# Mutating a minibinder against Cmr5

The target is the CRISPR type III-B/RAMP module-associated protein Cmr5 from Desulfobacterales.

Target sequence: MLKNQKYSDAVFFSINGLANEDKMTAKRYKSLCKRSGGIFRTVGLVQFVTFIEAKGKKEKHYAWLSEHLRTEMDKVGALKSKGTEDYLANIRRLNLPEYMQASRNMLTLLQWHKRIGEILIEGTADDTEGE

Starting binder sequence: SQKEVYKGLWADVKQAKDKEERARLVRASPLLSAAGFEQWEIYDIFGYARIAPDALERSIEEAP

Folding the sequences together gives this model.
Amino acid sequence: MLKNQKYSDAVFFSINGLANEDKMTAKRYKSLCKRSGGIFRTVGLVQFVTFIEAKGKKEKHYAWLSEHLRTEMDKVGALKSKGTEDYLANIRRLNLPEYMQASRNMLTLLQWHKRIGEILIEGTADDTEGE
Amino acid sequence: SQKEVYKGLWADVKQAKDKEERARLVRASPLLSAAGFEQWEIYDIFGYARIAPDALERSIEEAP
């Protein structure tokens, strides 16, 4: 399976999992997906994951994105993990070449989240852009 | 070559007197840009350095 196909399939599966969820929250998730690549490019992998996890404690659409990205990274073989604590610990244990590759792989997933979110999630929400 | 530029910049960042100076150096590294790193990669590398400085130094020393 081509890398792009594997990554897009993982993201597609994650977003399809929202089909029966609250529509207002899904619109906020769509808006988050549109912004997430830009946030990532500004802060990098470690700070991005930490930020999304922290926001996810209070905001469901951030919690969805956090869990989606963790499971997608595992599915595509970019970073294995069995849960949130294991995920954060595994990021901290990467050496530099592994870390840079994980960062590039995460950015690829974020780009697919933006594209697939636009396609599969209806509507537009006036989400807070700084969240 | 990139290894040497990278080690020099990291040494400077470690010796910066405050967080603001360090953040400025990370954001405005023309040497890393000239070596072919994109700006977001520079930010990412120095974000890693803040949480795993010993692992970063080891990785640099072990690079081919």
């Amino acid at each position: 399976m081509l890398k792009n196909q594997k990554y897009s399939d993982a993201v597609f599966f994650s977003i399809n999992g929202l089909a029966n969820e609250d529509k207002m929250t899904a619109k906020r998730y769509k808006s988050l997906c549109k912004r997430s690549g830009g946030i990532f490019r500004t802060v990098g992998l470690v700070q991005f994951v930490t930020f999304i996890e922290a926001k996810g404690k209070k905001e469901k659409h951030y919690a969805w994105l956090s869990e989606h990205l963790r499971t997608e990274m595992d599915k595509v073989g970019a970073l294995k993990s069995k849960g949130t604590e294991d995920y954060l610990a595994n990021i901290r244990r990467l050496n530099l070449p592994e870390y840079m590759q994980a960062s590039r792989n995460m950015l690829t997933l974020l780009q697919w989240h933006k594209r697939i979110g636009e396609i599969l999630i209806e509507g537009t929400a006036d989400d807070t852009e700084g969240e | 070559s990139q290894k040497e530029v990278y080690k020099g910049l990291w040494a400077d960042v470690k010796q910066a007197k405050d967080k603001e100076e360090r953040a400025r150096l990370v954001r405005a590294s023309p040497l890393l840009s000239a070596a072919g790193f994109e700006q977001w990669e520079i930010y990412d590398i120095f974000g890693y350095a803040r949480i795993a400085p010993d692992a970063l130094e080891r990785s640099i020393e072990e690079a081919p």

Every structure and binding effect described here was predicted by computation, and none was measured.

## Y43->E

With Y43->E in helix 4, the binder was predicted to bind better than the starting design. Neither tyrosine nor glutamate made steady contact with the target, although binder R58 gained a hydrogen bond to the backbone of target R93. The added negative charge may have suited the arginine-rich site from a distance. This became the working design.

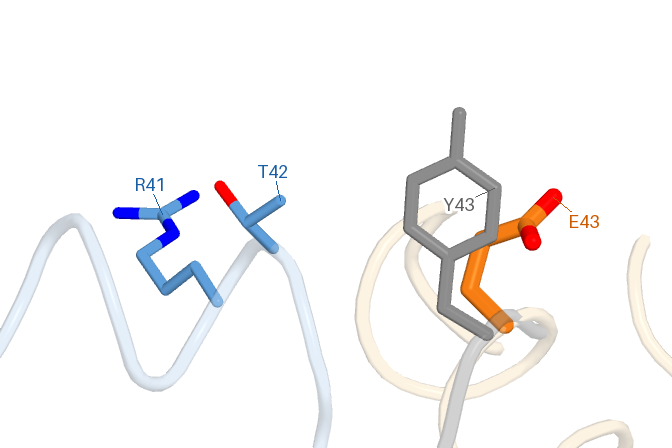
Y43->E near target R41 and T42, with the old side chain gray, the new one orange and target residues blue. Dashes in these pictures mark polar contacts in a single prediction; a bond that most other predictions lack is treated as absent in the text.

## I51->N

Predicted affinity rose with I51->N, also in helix 4. Isoleucine had rested against target V46. Asparagine kept that contact and added a hydrogen bond from its own backbone to target R92, while binder R58 lost its bond to target R93. A small polar residue may fit better at this partly polar edge of the site. The mutation was kept.

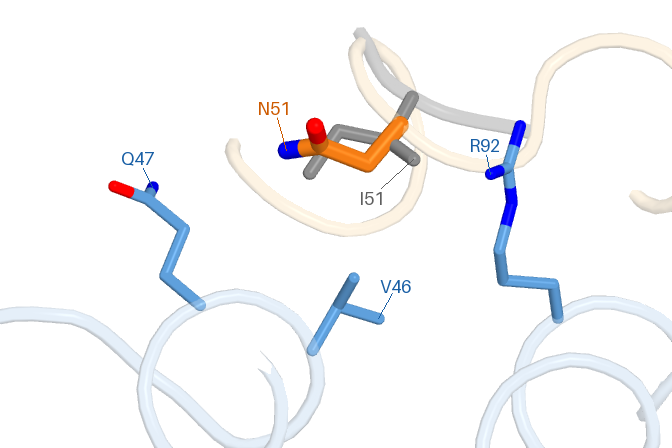
I51->N with target V46, Q47 and R92.

## E41->L

The predicted effect of E41->L was strongly negative. In helix 4, glutamate had lain against target M100 and formed a salt bridge with target R104. With leucine, the binder could not be placed reliably. Leucine could in principle suit a methionine neighbor but cannot pair with arginine, which suggested that the charge mattered. E41 stayed.

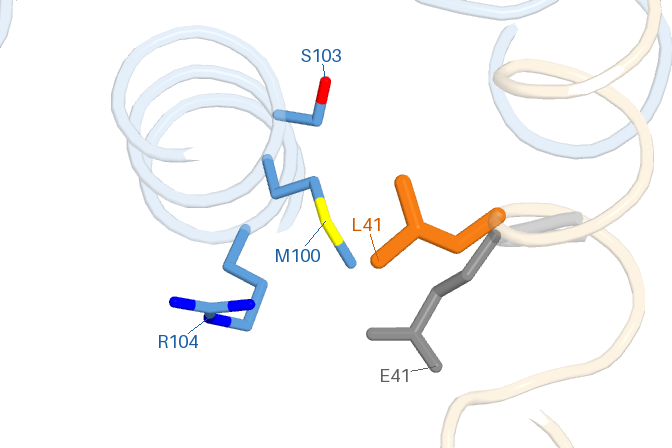
E41->L with target M100, S103 and R104.

## Y48->L

The Y48->L design was predicted to bind much worse. This helix 4 tyrosine had contacted target L96 and Y99 while hydrogen bonding to the backbone of target L94 and L96. Leucine offered neither a ring nor a hydroxyl, and its complex was too uncertain to interpret. Hydrophobicity alone was apparently insufficient, and the working design kept Y48.

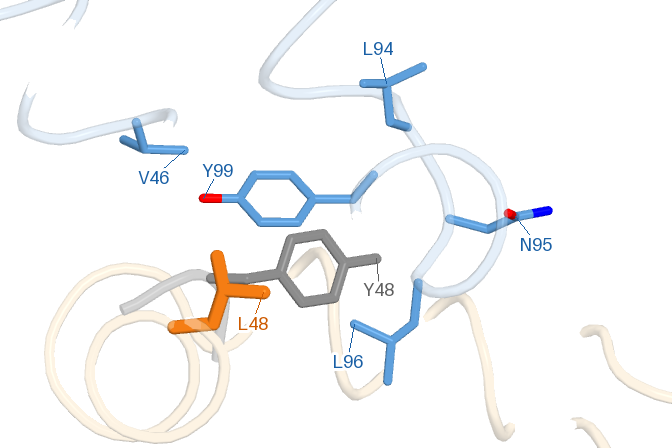
Y48->L with target V46, L94, N95, L96 and Y99.

## I45->L

I45->L, in helix 4, raised predicted affinity. Both side chains sat against target L96 and M100, so the contact partners did not explain the gain. Leucine branches farther from the backbone and generally favors helices more than isoleucine does, and either property could have helped on this hydrophobic patch. L45 joined E43 and N51 in the working design.

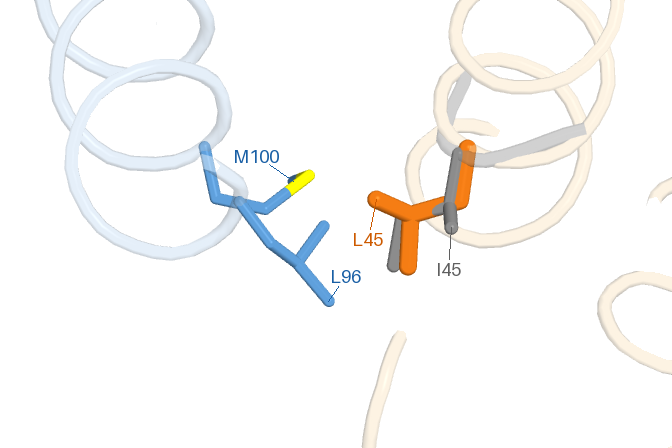
I45->L with target L96 and M100.

## A49->G

Predicted affinity fell sharply with A49->G. The alanine had no lasting contact with the target, yet the glycine design had no dependable binding arrangement. Glycine makes a backbone more flexible, so it may have loosened helix 4 right beside binder Y48. The mutation was dropped.

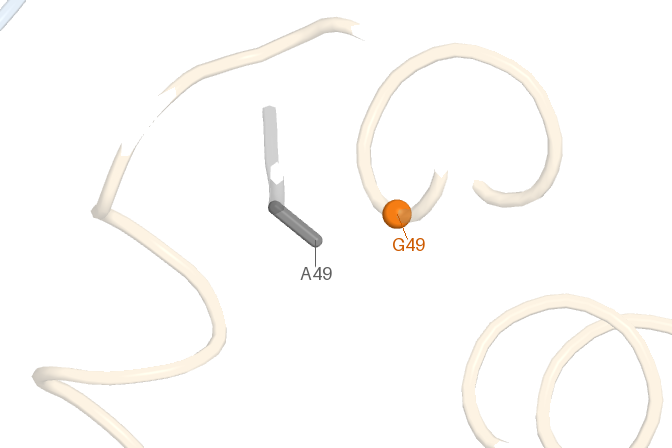
A49->G, with no target residue close enough to draw.

## E20->D

For E20->D in helix 2, the predicted effect was positive. The mutation shortened the side chain by one carbon and preserved its charge. Neither residue touched the target consistently, so the contacts left the improvement unexplained. D20 was carried into the working design.

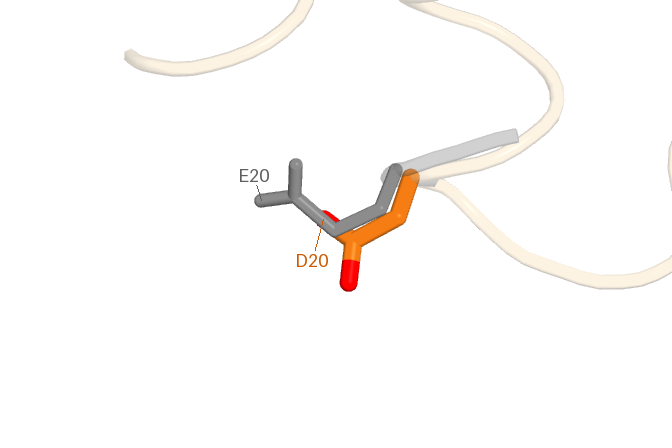
E20->D, with no target residue in the immediate vicinity.

## L45->I

Restoring isoleucine with L45->I gave a design predicted to bind much worse. Once again, both residues met target L96 and M100. The direction agreed with the earlier comparison, though the difference was larger now that D20 was present. Together, the two results suggested that side-chain shape or helix preference mattered even when the partners were identical. L45 was retained.

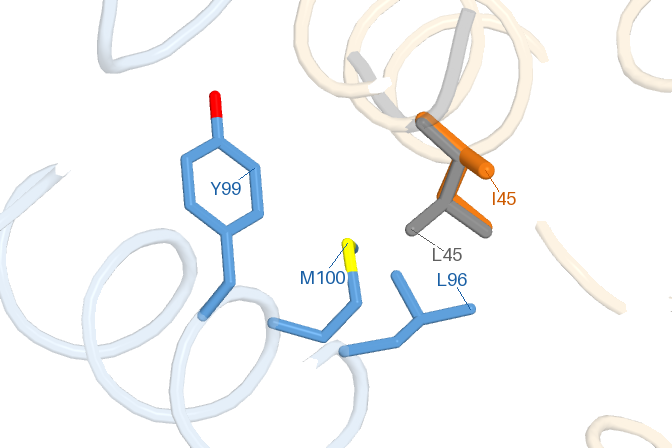
L45->I with target L96, Y99 and M100.

## E43->F

E43->F lowered predicted affinity. Like glutamate and the original tyrosine, phenylalanine formed no steady contact with the target. Glutamate had now outperformed both aromatic residues at this helix 4 position, consistent with an indirect benefit from charge or polarity. The working design kept E43.

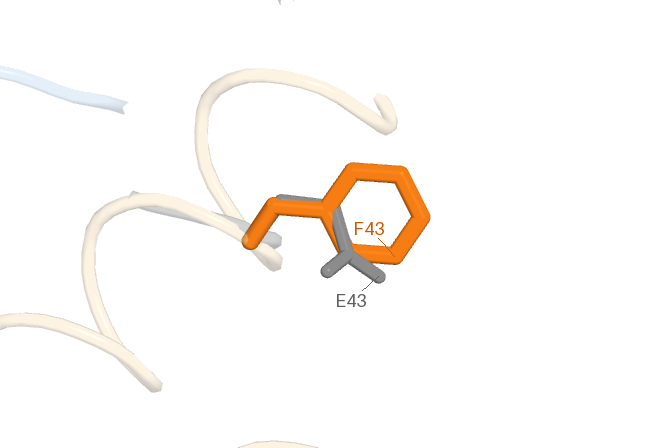
E43->F, with no target residue near enough to show.

## A52->L

A52->L, in the loop after helix 4, had a large negative predicted effect. Alanine had nestled against target R92, whereas the leucine design could not be docked with confidence. The space beside that arginine probably accommodated a methyl group but little more. The mutation was not kept.

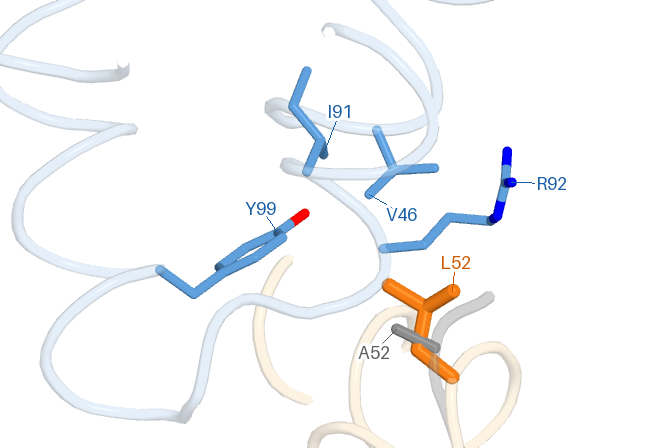
A52->L with target V46, I91, R92 and Y99.

## R22->F

Predicted affinity was essentially unchanged by R22->F in helix 2. Neither residue engaged the target steadily. Elsewhere, binder K19 gained a hydrogen bond to the backbone of target T42, and binder Q2 lost its hydrogen bond to target R104. Binder W10 and A55 also lost touch with target L96 and R93, respectively. These peripheral contacts could apparently shift at little net cost. The working design kept R22.

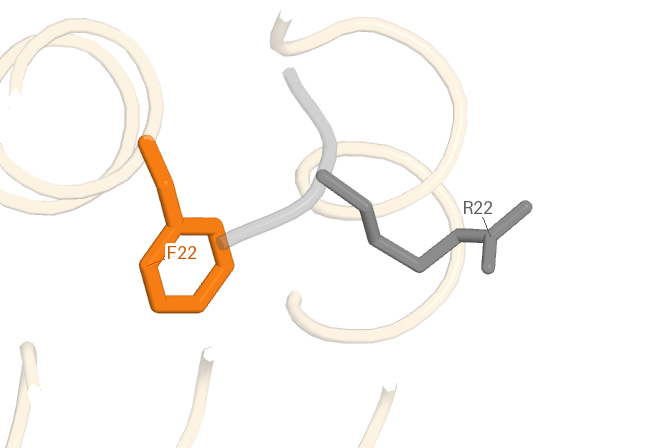
R22->F, with the old binder laid onto the new pose and no target residue close enough to draw.

## L56->F

The binder was predicted to bind worse with L56->F in helix 5. Leucine had touched target L96 in the starting design but no longer did so steadily, and phenylalanine reached it again. Binder N51 gained contact with target Q47, binder A55 with target R92, and binder R58 hydrogen bonded to the backbone of that arginine.

However, binder Y48 lost its hydrogen bonds to the backbone of target L94 and L96, and binder W10 lost contact with target L96. The larger ring seemed to have traded valuable interactions for less useful ones, so L56 stayed.

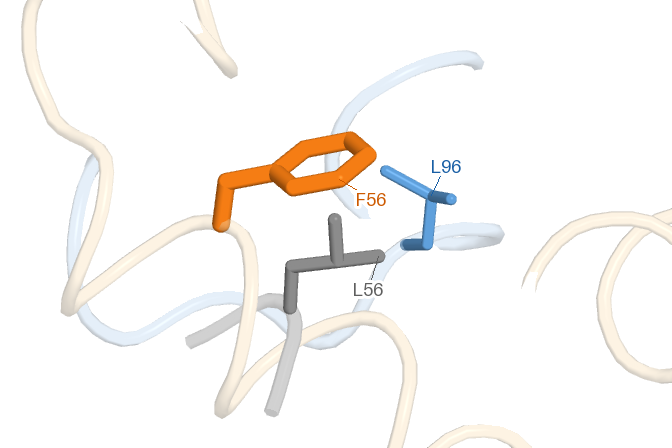
L56->F with target L96.

## E41->K

Reversing the charge with E41->K caused a steep fall in predicted affinity. No trustworthy complex emerged. Glutamate had touched target M100 and paired with target R104, which lysine would be expected to repel. Since leucine had also fared badly, the salt bridge was the likeliest reason to need an acidic residue here. E41 remained.

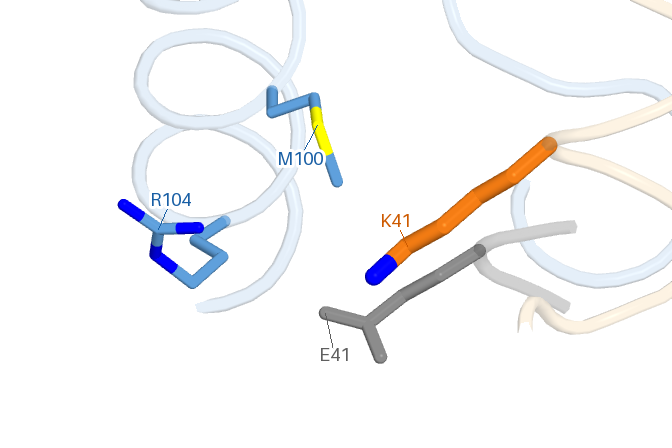
E41->K with target M100 and R104.

## Y48->M

The predicted effect of Y48->M was strongly negative. Methionine preserved the contacts with target L96 and Y99 but lacked tyrosine's hydrogen bonds to the target backbone. Binder W10, N51 and A52 also lost their contacts with target L96, V46 and R92, respectively.

A new hydrogen bond from binder R58 to the backbone of target R92 and a contact between binder S59 and target L96 did not compensate. Tyrosine appeared to set the binder's position as well as cover a hydrophobic surface, and it was retained.

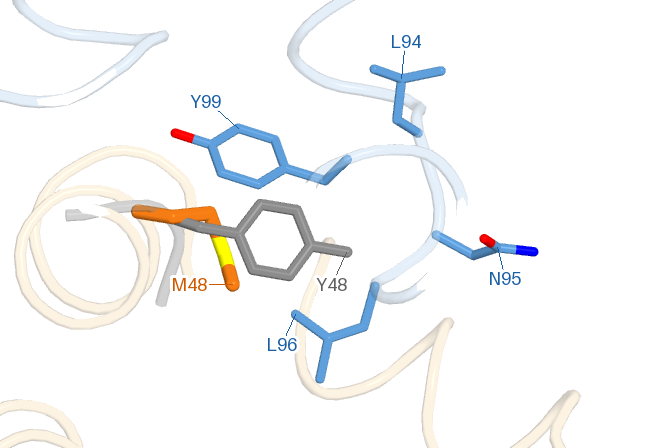
Y48->M with target L94, N95, L96 and Y99.

## Y48->H

With Y48->H, the design was predicted to bind far worse. Its placement on the target was uncertain. Histidine is aromatic and can form hydrogen bonds, but it is shorter and more polar than tyrosine. It probably could not both cover target L96 and Y99 and reach the backbone around target L94. The working design was unchanged.

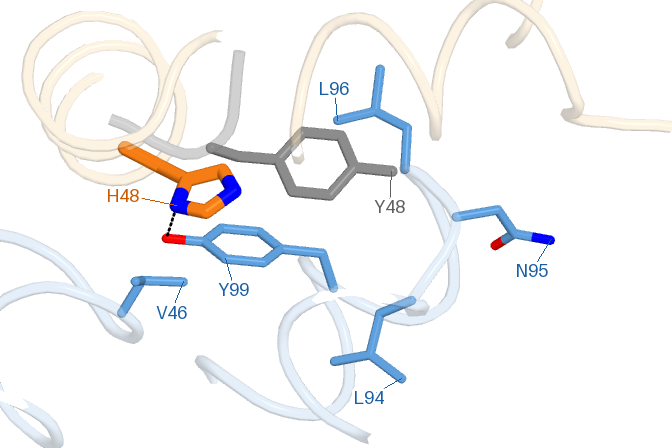
Y48->H with target V46, L94, N95, L96 and Y99.

## G47->D

Predicted affinity dropped substantially with G47->D in helix 4. Glycine had only grazed target Q47, and the aspartate design had no well-defined bound position. Adding a charged side chain where the two proteins approached each other may have caused crowding or shielded the charge from water. G47 stayed.

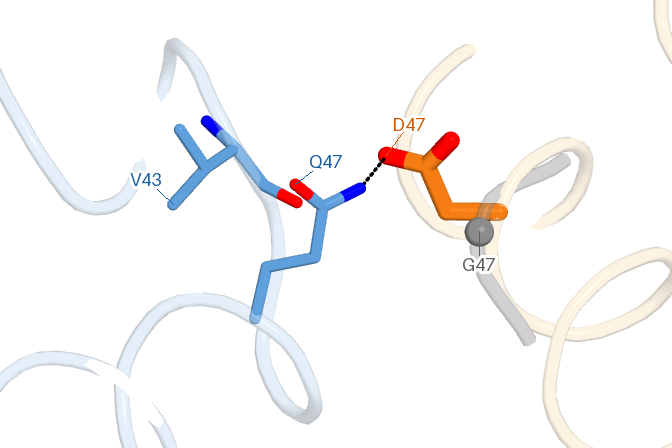
G47->D with target V43 and Q47.

## W10->V

W10->V in helix 1 had a severely negative predicted effect. Tryptophan had leaned against target L96, while the much smaller valine gave no reliable model of the complex. That contact had disappeared in the R22->F design without a clear penalty, so tryptophan's bulk may also have supported the binder's own fold. The mutation was discarded.

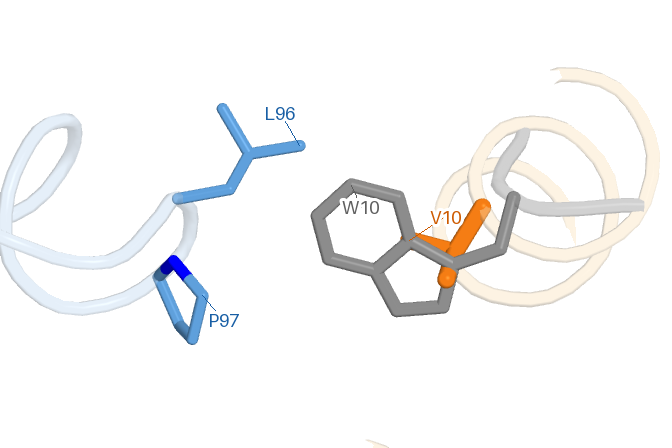
W10->V with target L96 and P97.

## N51->R

The N51->R design was predicted to bind much worse. In the working design, asparagine still touched target V46, although its earlier backbone hydrogen bond was no longer seen. With arginine, the binding arrangement could not be established. A long, positive side chain may have been crowded here or repelled by target R92, problems that asparagine and isoleucine would have avoided. N51 was retained.

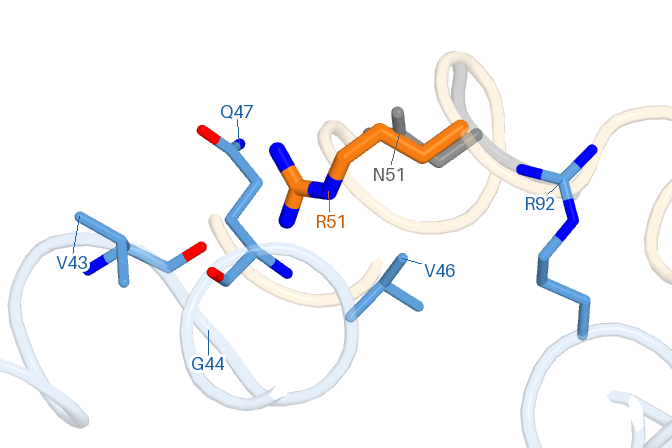
N51->R, with the variant laid onto the earlier design's pose, beside target V43, G44, V46, Q47 and R92.

## Y43->E + I51->N + I45->L + E20->D

The best design combined Y43->E + I51->N + I45->L + E20->D. It was predicted to bind far better than the starting design, and its interface was modelled with confidence.

Final binder sequence: SQKEVYKGLWADVKQAKDKDERARLVRASPLLSAAGFEQWEIEDLFGYARNAPDALERSIEEAP

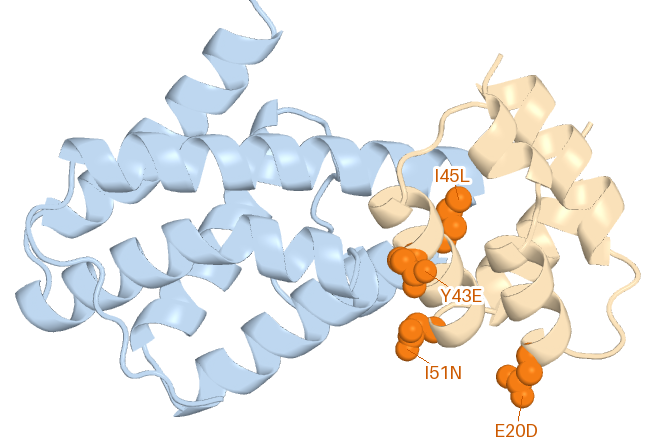
The whole final complex, with the target pale blue, the binder pale orange and side chains that differ from the start as orange spheres.

## What the predictions favor against Cmr5

The predictions favor a helix that covers the hydrophobic patch of target L96, Y99 and M100 and makes specific polar contacts around it. In binder helix 4, position 48 called for tyrosine, whose ring met the patch and which hydrogen bonded to the target backbone. Leucine, methionine and histidine were all poor substitutes. Position 41 favored glutamate opposite target R104, and position 45 favored leucine over isoleucine.

Binder W40 spread across target F40, R41, M100, S103, R104 and L107. Binder D44 hydrogen bonded to target Y99, S103 and the backbone of target L45. Both looked central, but neither was mutated, so their importance was inferred from structure alone. From helix 1, binder Y6 and W10 also covered target L96, and position 10 favored tryptophan over valine.

Around this core, the predictions favor small binder residues: glycine at 47, alanine at 52 and asparagine at 51. Away from direct contact, they favor alanine over glycine at 49, glutamate over aromatics at 43 and aspartate over glutamate at 20. They argue against positive charges facing target R92 or R104, and against added bulk, as at binder position 56, that gains new contacts at the expense of the Y48 hydrogen bonds.